# Editing a nanobody against the UPF0102 protein AUJ75_00575

The target was the bacterial UPF0102 protein AUJ75_00575: MHNTGKGRFGEAVAVRFLKKRGYSILNKNYRCRFGEMDIIAREGATLCFIEVKFRYDTRYGLPEESITPKKIFRLYKIADYYLSYNGLADISCRFDVVSIMKNEKGLLDIKVIKEAF

The starting binder was a 117-residue nanobody: QVQLQESGGGLVQPGGSLRLSCAASGSTFDVKATGWYRQAPGKQREPVAISPDKFETLYAEPVKGRFTISRDNAQNKVYLQMNSLKPEDTAVYYCWLRGKETSRWSWGQGTQVTVSS

Computed backbone of the complex, before any changes:
């Protein structure tokens, strides 16, 4: 279930962090027949397809290490669909990951990994 | 604008091999990612192999171990070696790339691969 309470919290944190970094948010939880893209945003002239990874504890490794090849291929399918559906051609695109780690003290360590895949 | 031209498709028996070739030409060939998509009759286009510049090459599960992507930077070409072909590999195969400077998605015209007894 992609939209648990914890998932929505991580996405909200990511949206706030991205806005502070100059991203313009276009869609949250974009859905099509191939699945869901967490955030679609623009950084300058570049359209960014963004996956959010959130973890409450460092004992389970870093969030960005859990993205499987199957998930990456699904994200490429969703991006292709979005571009086609919106008639977007000749536009710069990339895939970013927002990595959020909440430690035992409740502090958030947030990173944006640009062009993750 | 980059122009992509595929070649090497054709009719082949199950268990056979084909090598697809994609020649890039135009103002600039410098890529953030390149790869191959395919579209079988009545189905949506799907990625088969993706080689990002900052990430290991990714293969769709049905082709893993059978297909290999490679590049010849001196000749500005990308290849797809397809071994142990199966009837379900029958599709139009599209060369694809993302330009490094523009990050724009570019597609070839497609080349037909038919695997049939």
């Amino acid at each position: 279930m992609h939209n648990t309470g914890k998932g929505r919290f991580g996405e909200a944190v990511a949206v706030r962090f991205l806005k502070k970094r100059g991203y313009s948010i276009l869609n949250k939880n974009y859905r099509c027949r191939f699945g869901e893209m967490d955030i679609i945003a623009r950084e300058g002239a570049t359209l960014c397809f963004i996956e959010v990874k959130f973890r409450y504890d460092t004992r389970y490794g870093l969030p960005e290490e859990s993205i499987t090849p199957k998930k990456i291929f699904r994200l490429y399918k969703i991006a292709d669909y979005y571009l086609s559906y919106n008639g977007l051609a000749d536009i710069s695109c990339r895939f970013d990951v927002v990595s959020i780690m909440k430690n035992e003290k409740g502090l958030l360590d947030i990173k944006v990994i640009k062009e993750a895949f | 604008q980059v122009q992509l031209q595929e070649s090497g498709g054709g009719l082949v028996q199950p268990g056979g091999s084909l090598r697809l070739s994609c020649a890039a030409s135009g103002s600039t060939f410098d890529v953030k990612a390149t790869g191959w998509y395919r579209q079988a009759p009545g189905k949506q286009r799907e990625p088969v192999a993706i080689s990002p510049d900052k990430f290991e090459t990714l293969y769709a599960e049905p082709v893993k171990g059978r297909f290999t992507i490679s590049r010849d930077n001196a000749q500005n070409k990308v290849y797809l070696q397809m071994n142990s072909l199966k009837p379900e590999d029958t599709a139009v195969y599209y060369c694809w790339l993302r330009g490094k400077e523009t990050s724009r998605w570019s597609w070839g015209q497609g080349t037909q691969v038919t695997v049939s007894s």

Residues are numbered sequentially along each chain, not by an antibody scheme. All structures and binding changes here were predicted by computer, not measured.

The nanobody lay against a target helix. Its CDR2 residues Ile50 and Leu58 shared the patch around target Phe73, while framework Arg45 and Glu46 formed salt bridges with target Asp80 and Lys77. In CDR3, Trp105 packed between the helix and a neighboring strand, and Ser103 paired backbone to backbone with that strand's Cys93.

Each variant was built on and compared with the reference, the best design up to that point.

## K32R and P52Y

Binder Lys32, in CDR1, rested on target Glu115, while Pro52, in CDR2, had no consistent contact. With both edits, computed binding went up, and this variant became the reference. Arg32 added a salt bridge to Glu115, and Tyr52 hydrogen-bonded to target Tyr76 and packed against Phe117. Either edit could explain the gain.

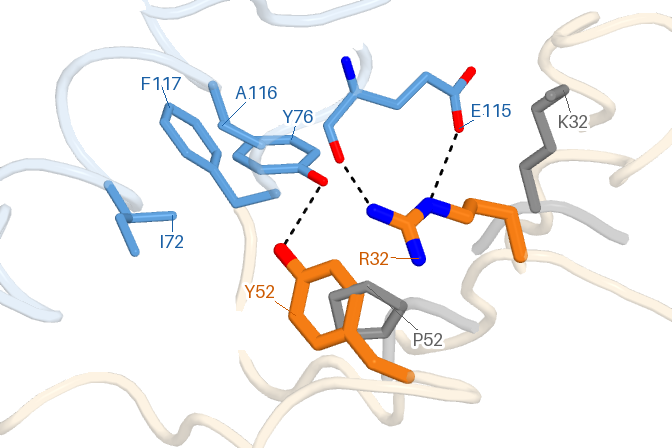
K32R and P52Y near target Tyr76, Glu115 and Phe117, with old side chains gray, new ones orange and target residues blue. These views use one predicted model apiece and draw its polar contacts as dashes; the text follows the consensus of the predictions, so the two can differ.

## L58P

Binder Leu58 covered target Pro69, Ile72 and Phe73. The proline variant underperformed in silico. Pro58 retained only Phe73, and binder Glu46 and Arg104 also lost packing. Proline's compact ring probably could not span this hydrophobic patch.

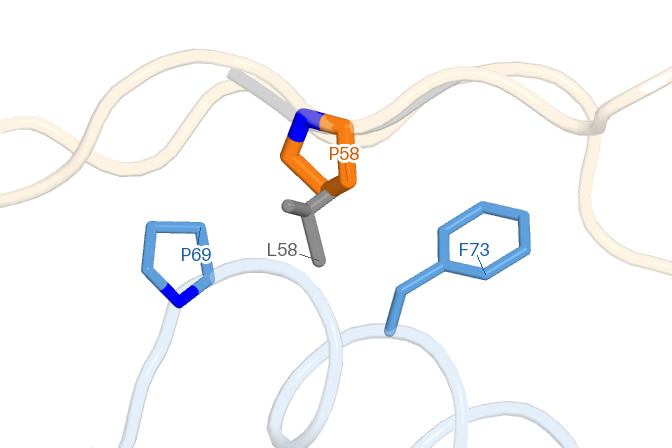
L58P with target Pro69 and Phe73, the old binder superimposed on the new pose.

## L58A and S103G

Alongside Leu58, this variant changed binder Ser103, which in the reference hydrogen-bonded to target Glu115 as well as Cys93. Computed binding stayed about level. Ala58 reached only Phe73, and binder Tyr52 traded Tyr76 and Phe117 for Ile72. Gly103 kept the Cys93 pairing, which needs no side chain.

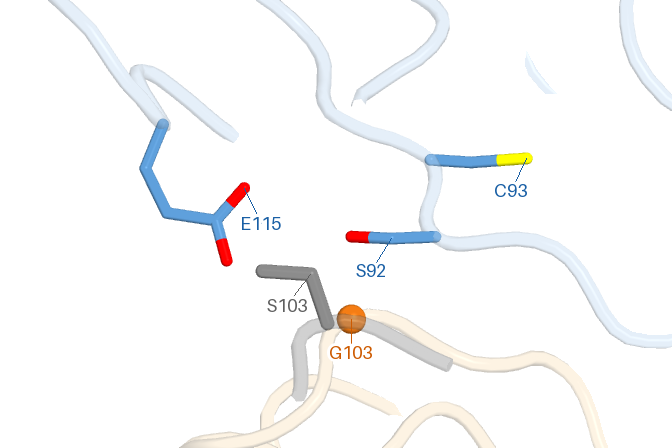
S103G beside target Ser92, Cys93 and Glu115.

## S103A and R104Y

Next to Ser103, binder Arg104 packed against target Asp90 and formed a salt bridge with it. Replacing both weakened the modelled interaction. Ala103 kept the backbone pairing but lost Glu115, and Tyr104 merely grazed target Ile91, Ser92 and Cys93. Leaving Asp90 may have been costly, though the edits were not separated.

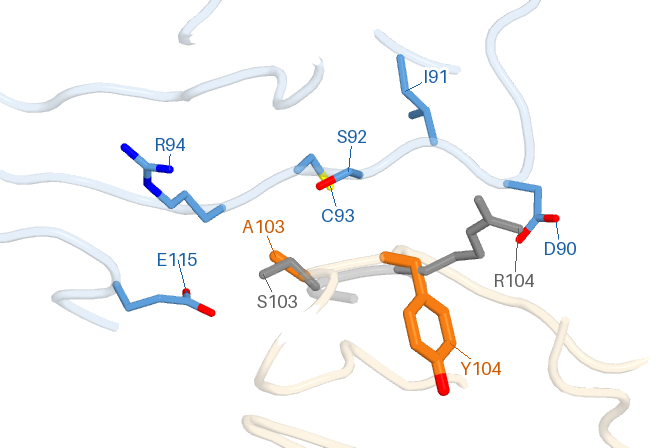
S103A and R104Y with target Asp90 through Arg94 and Glu115.

## F55V

In the reference, Phe55 of CDR2 leaned on target Ile72. With valine there, computed binding went down. Val55 had no lasting contact, probably because it was too short to reach.

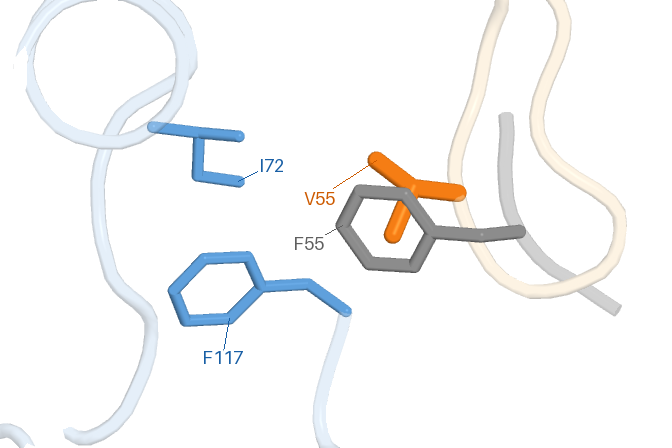
F55V near target Ile72 and Phe117.

## F55L

Leucine was next to replace the Phe55 ring that touched target Ile72. The modelled interaction was essentially unchanged, and the reference stayed. Leu55 packed against target Phe117 instead, suggesting that hydrophobic reach mattered more than aromaticity.

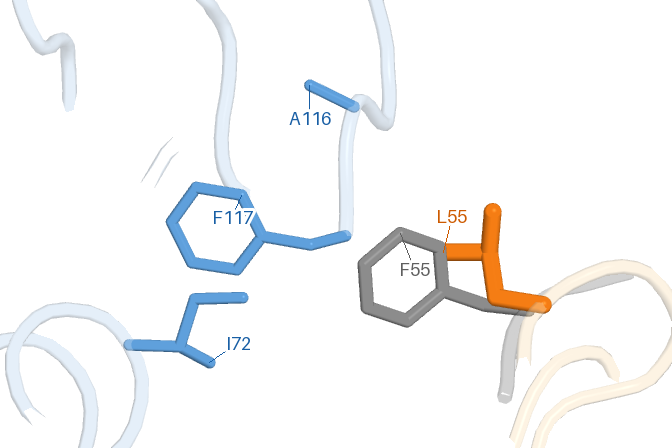
F55L among target Ile72, Ala116 and Phe117.

## Y59W and S103G

Binder Tyr59, in CDR2, only brushed target Phe73, while Ser103 bonded to Cys93 and Glu115. This variant performed much like the reference in silico. The larger Trp59 remained peripheral, and Gly103 gave up Glu115 while preserving the backbone pairing.

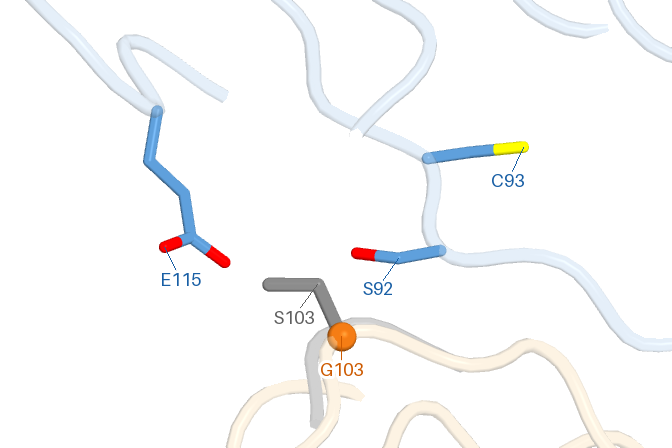
S103G with target Ser92, Cys93 and Glu115.

## R104H

This edit changed Arg104, the binder's salt-bridge partner for target Asp90, on its own. Computed binding hardly moved. His104 lost the bridge but packed against Asp90 and Ile91, so staying in contact with this loop may have mattered more than charge.

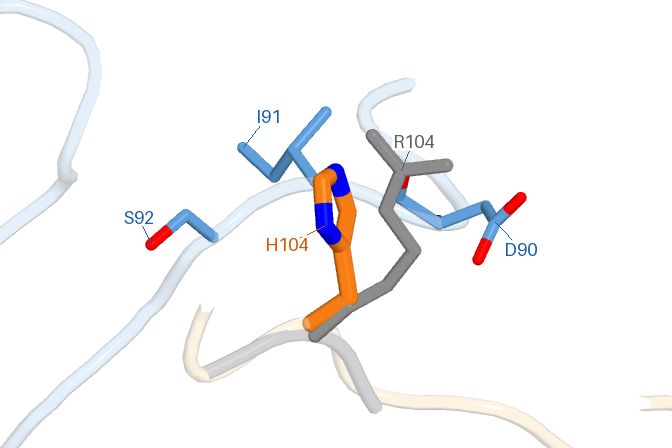
R104H beside target Asp90, Ile91 and Ser92.

## Y59F and S103R

The edits fell again on binder Tyr59, at the edge of target Phe73, and Ser103, bonded to Cys93 and Glu115. The modelled interaction held steady. Phe59 stayed marginal. Arg103 kept the backbone pairing, lay along the target strand and formed a salt bridge with Glu115, but repulsion from nearby target Arg94 may have cancelled any benefit.

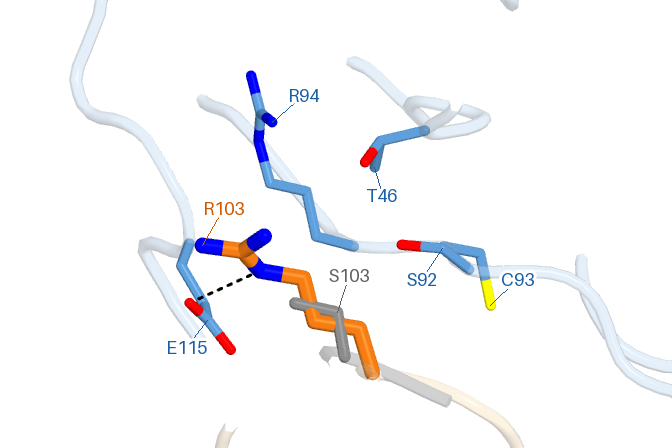
S103R with target Ser92, Cys93, Arg94 and Glu115.

## L58A

Here alanine alone replaced Leu58, the binder's contact with target Pro69, Ile72 and Phe73. Computed binding fell. Ala58 touched only Phe73, and binder Tyr52 again let go of Tyr76 and Phe117. A methyl group probably left the patch underfilled. Since L58A with S103G had been neutral, glycine may have compensated there.

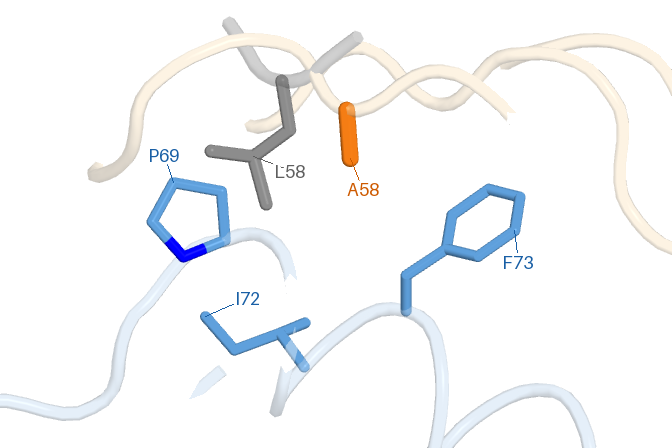
L58A facing target Pro69, Ile72 and Phe73.

## R98Y

Arg98, in CDR3, hydrogen-bonded to target Tyr76 and the backbone of Phe117. The tyrosine variant outperformed the reference in silico and replaced it. Tyr98 packed against target Cys93 and hydrogen-bonded to its backbone, while binder Ser103 settled against Ser92. A ring with a polar tip probably suited this largely hydrophobic site better than a flexible, charged chain.

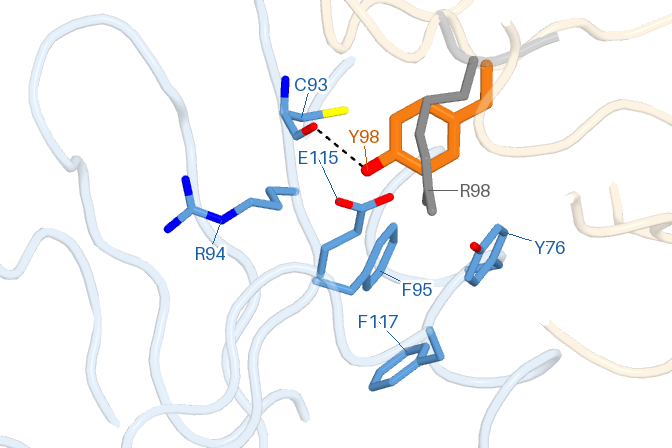
R98Y among target Tyr76, Cys93, Phe95 and Phe117.

## I50F and S103T

Binder Ile50 sat on target Phe73 and Tyr76, and Ser103 now contacted Ser92 and Cys93. The modelled interaction got weaker. Phe50 added target Ile72 and Thr103 hydrogen-bonded to Ser92, but the pose shifted, and binder Gln44 left target Phe34 and Tyr81. Either bulkier side chain may have disturbed the fit.

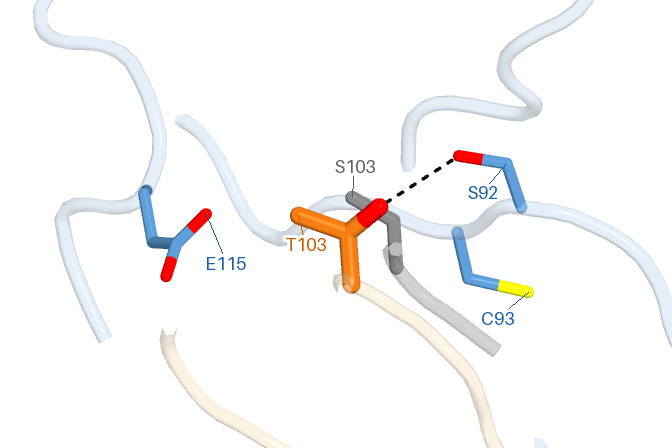
S103T near target Ser92, Cys93 and Glu115.

## L58V and Y98L

These edits replaced binder Leu58, on the Phe73 patch, and Tyr98, bonded to target Cys93. Computed binding dropped sharply. Val58 lost Ile72, Leu98 exchanged Cys93 for packing on Phe95, and binder Tyr52 lost its hydrogen bond to Tyr76. Both smaller side chains plausibly contributed, in unknown shares.

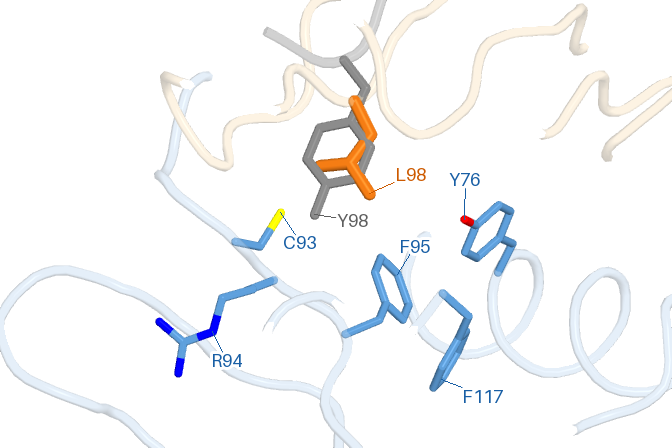
Y98L among target Tyr76, Cys93 and Phe95.

## E101G

Glu101, in CDR3, had no persistent contact with the target. The glycine variant underperformed badly in silico. Gly101 just skimmed target Glu115, but the pose moved, breaking binder contacts from Gln44 to Phe34, Tyr52 to Tyr76 and Leu58 to Ile72. Local contacts do not explain this, though glycine may have loosened the loop.

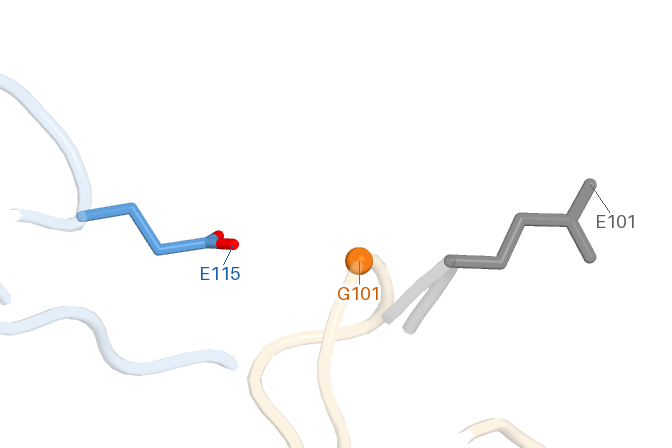
E101G near target Glu115.

## Y52I

Binder Tyr52 hydrogen-bonded to target Tyr76. With isoleucine, the modelled interaction became much weaker. Ile52 packed against Tyr76 but had no hydroxyl to bond with it, suggesting that hydrophobic contact alone was insufficient here.

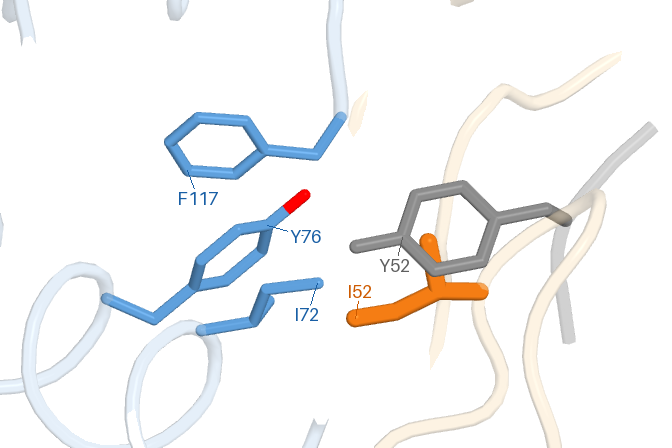
Y52I with target Ile72, Tyr76 and Phe117.

## I50L and Y59T

Binder Ile50 packed against target Phe73 and Tyr76, whereas Tyr59 hardly reached Phe73. Computed binding went down steeply. Leu50 lost Tyr76, Thr59 stayed peripheral, and binder Arg32 lost its salt bridge to Glu115. The altered branching at 50 or the missing ring at 59 could have been responsible.

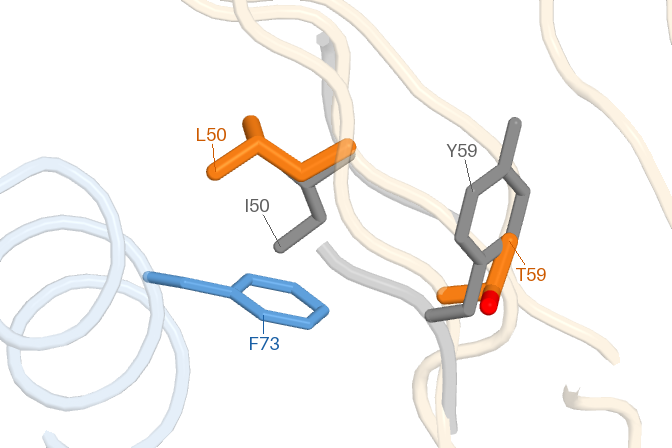
I50L and Y59T near target Phe73, the old binder superimposed on the new pose.

## E56G and S103G

Glu56, in CDR2, made no stable target contact, while Ser103 touched target Ser92 and paired with Cys93. The modelled interaction got stronger, making this variant the reference. Gly56 made no contact either, Gly103 kept just the backbone pairing, and binder Phe55 gained packing on Phe117. Extra backbone freedom may have helped either loop settle, but neither edit can be credited alone.

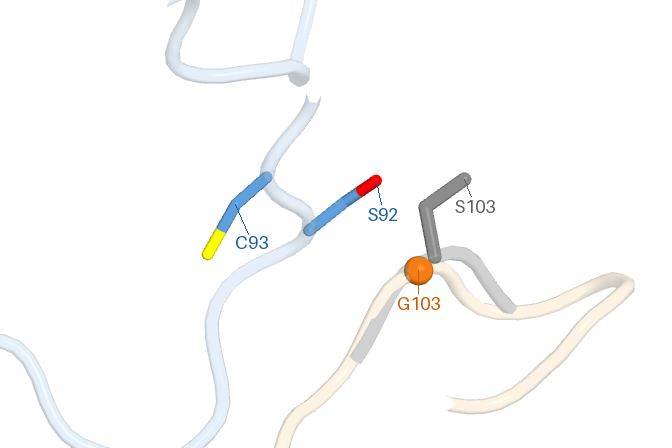
S103G beside target Ser92 and Cys93.

## The resulting design

The best design overall carried K32R, P52Y, E56G, R98Y and S103G: QVQLQESGGGLVQPGGSLRLSCAASGSTFDVRATGWYRQAPGKQREPVAISYDKFGTLYAEPVKGRFTISRDNAQNKVYLQMNSLKPEDTAVYYCWLYGKETGRWSWGQGTQVTVSS

It far outperformed the starting nanobody in silico, and its interface was predicted with confidence.

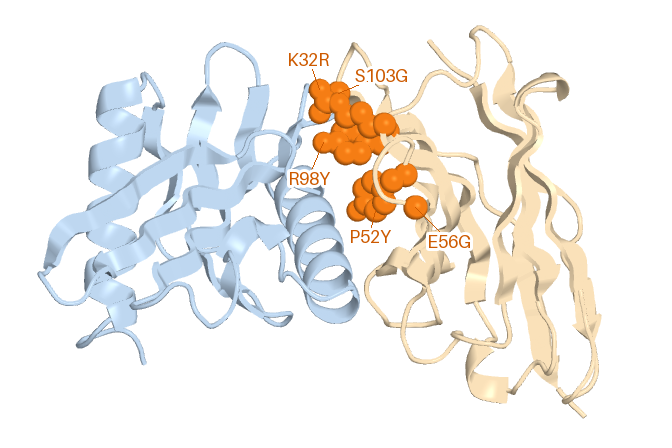
The final complex, with the target pale blue, the binder pale orange and the changed side chains as orange spheres.

## What this target wants from a binder

The predictions favor hydrophobic coverage of the target helix, with binder Leu58 spanning Pro69, Ile72 and Phe73, and Ile50 resting on Phe73 and Tyr76. They also favor rings that can hydrogen-bond: Tyr52 to target Tyr76, and Tyr98 to the Cys93 backbone. Position 55, near target Phe117, suits a long hydrophobic side chain such as phenylalanine or leucine.

Binder position 103 pairs with Cys93 through its backbone, so glycine can serve. Position 104 accepts arginine or histidine against target Asp90, and Arg32 complements target Glu115. Binder Trp105 and the framework salt bridges to Lys77 and Asp80 were present in both the starting and final models, though never tested by an edit.

The predictions argue against small side chains at 55 or 58, aliphatic replacements for Tyr52 and possibly Tyr98, and glycine at 101. Changes to Ile50 also warrant caution, although both were made alongside another edit.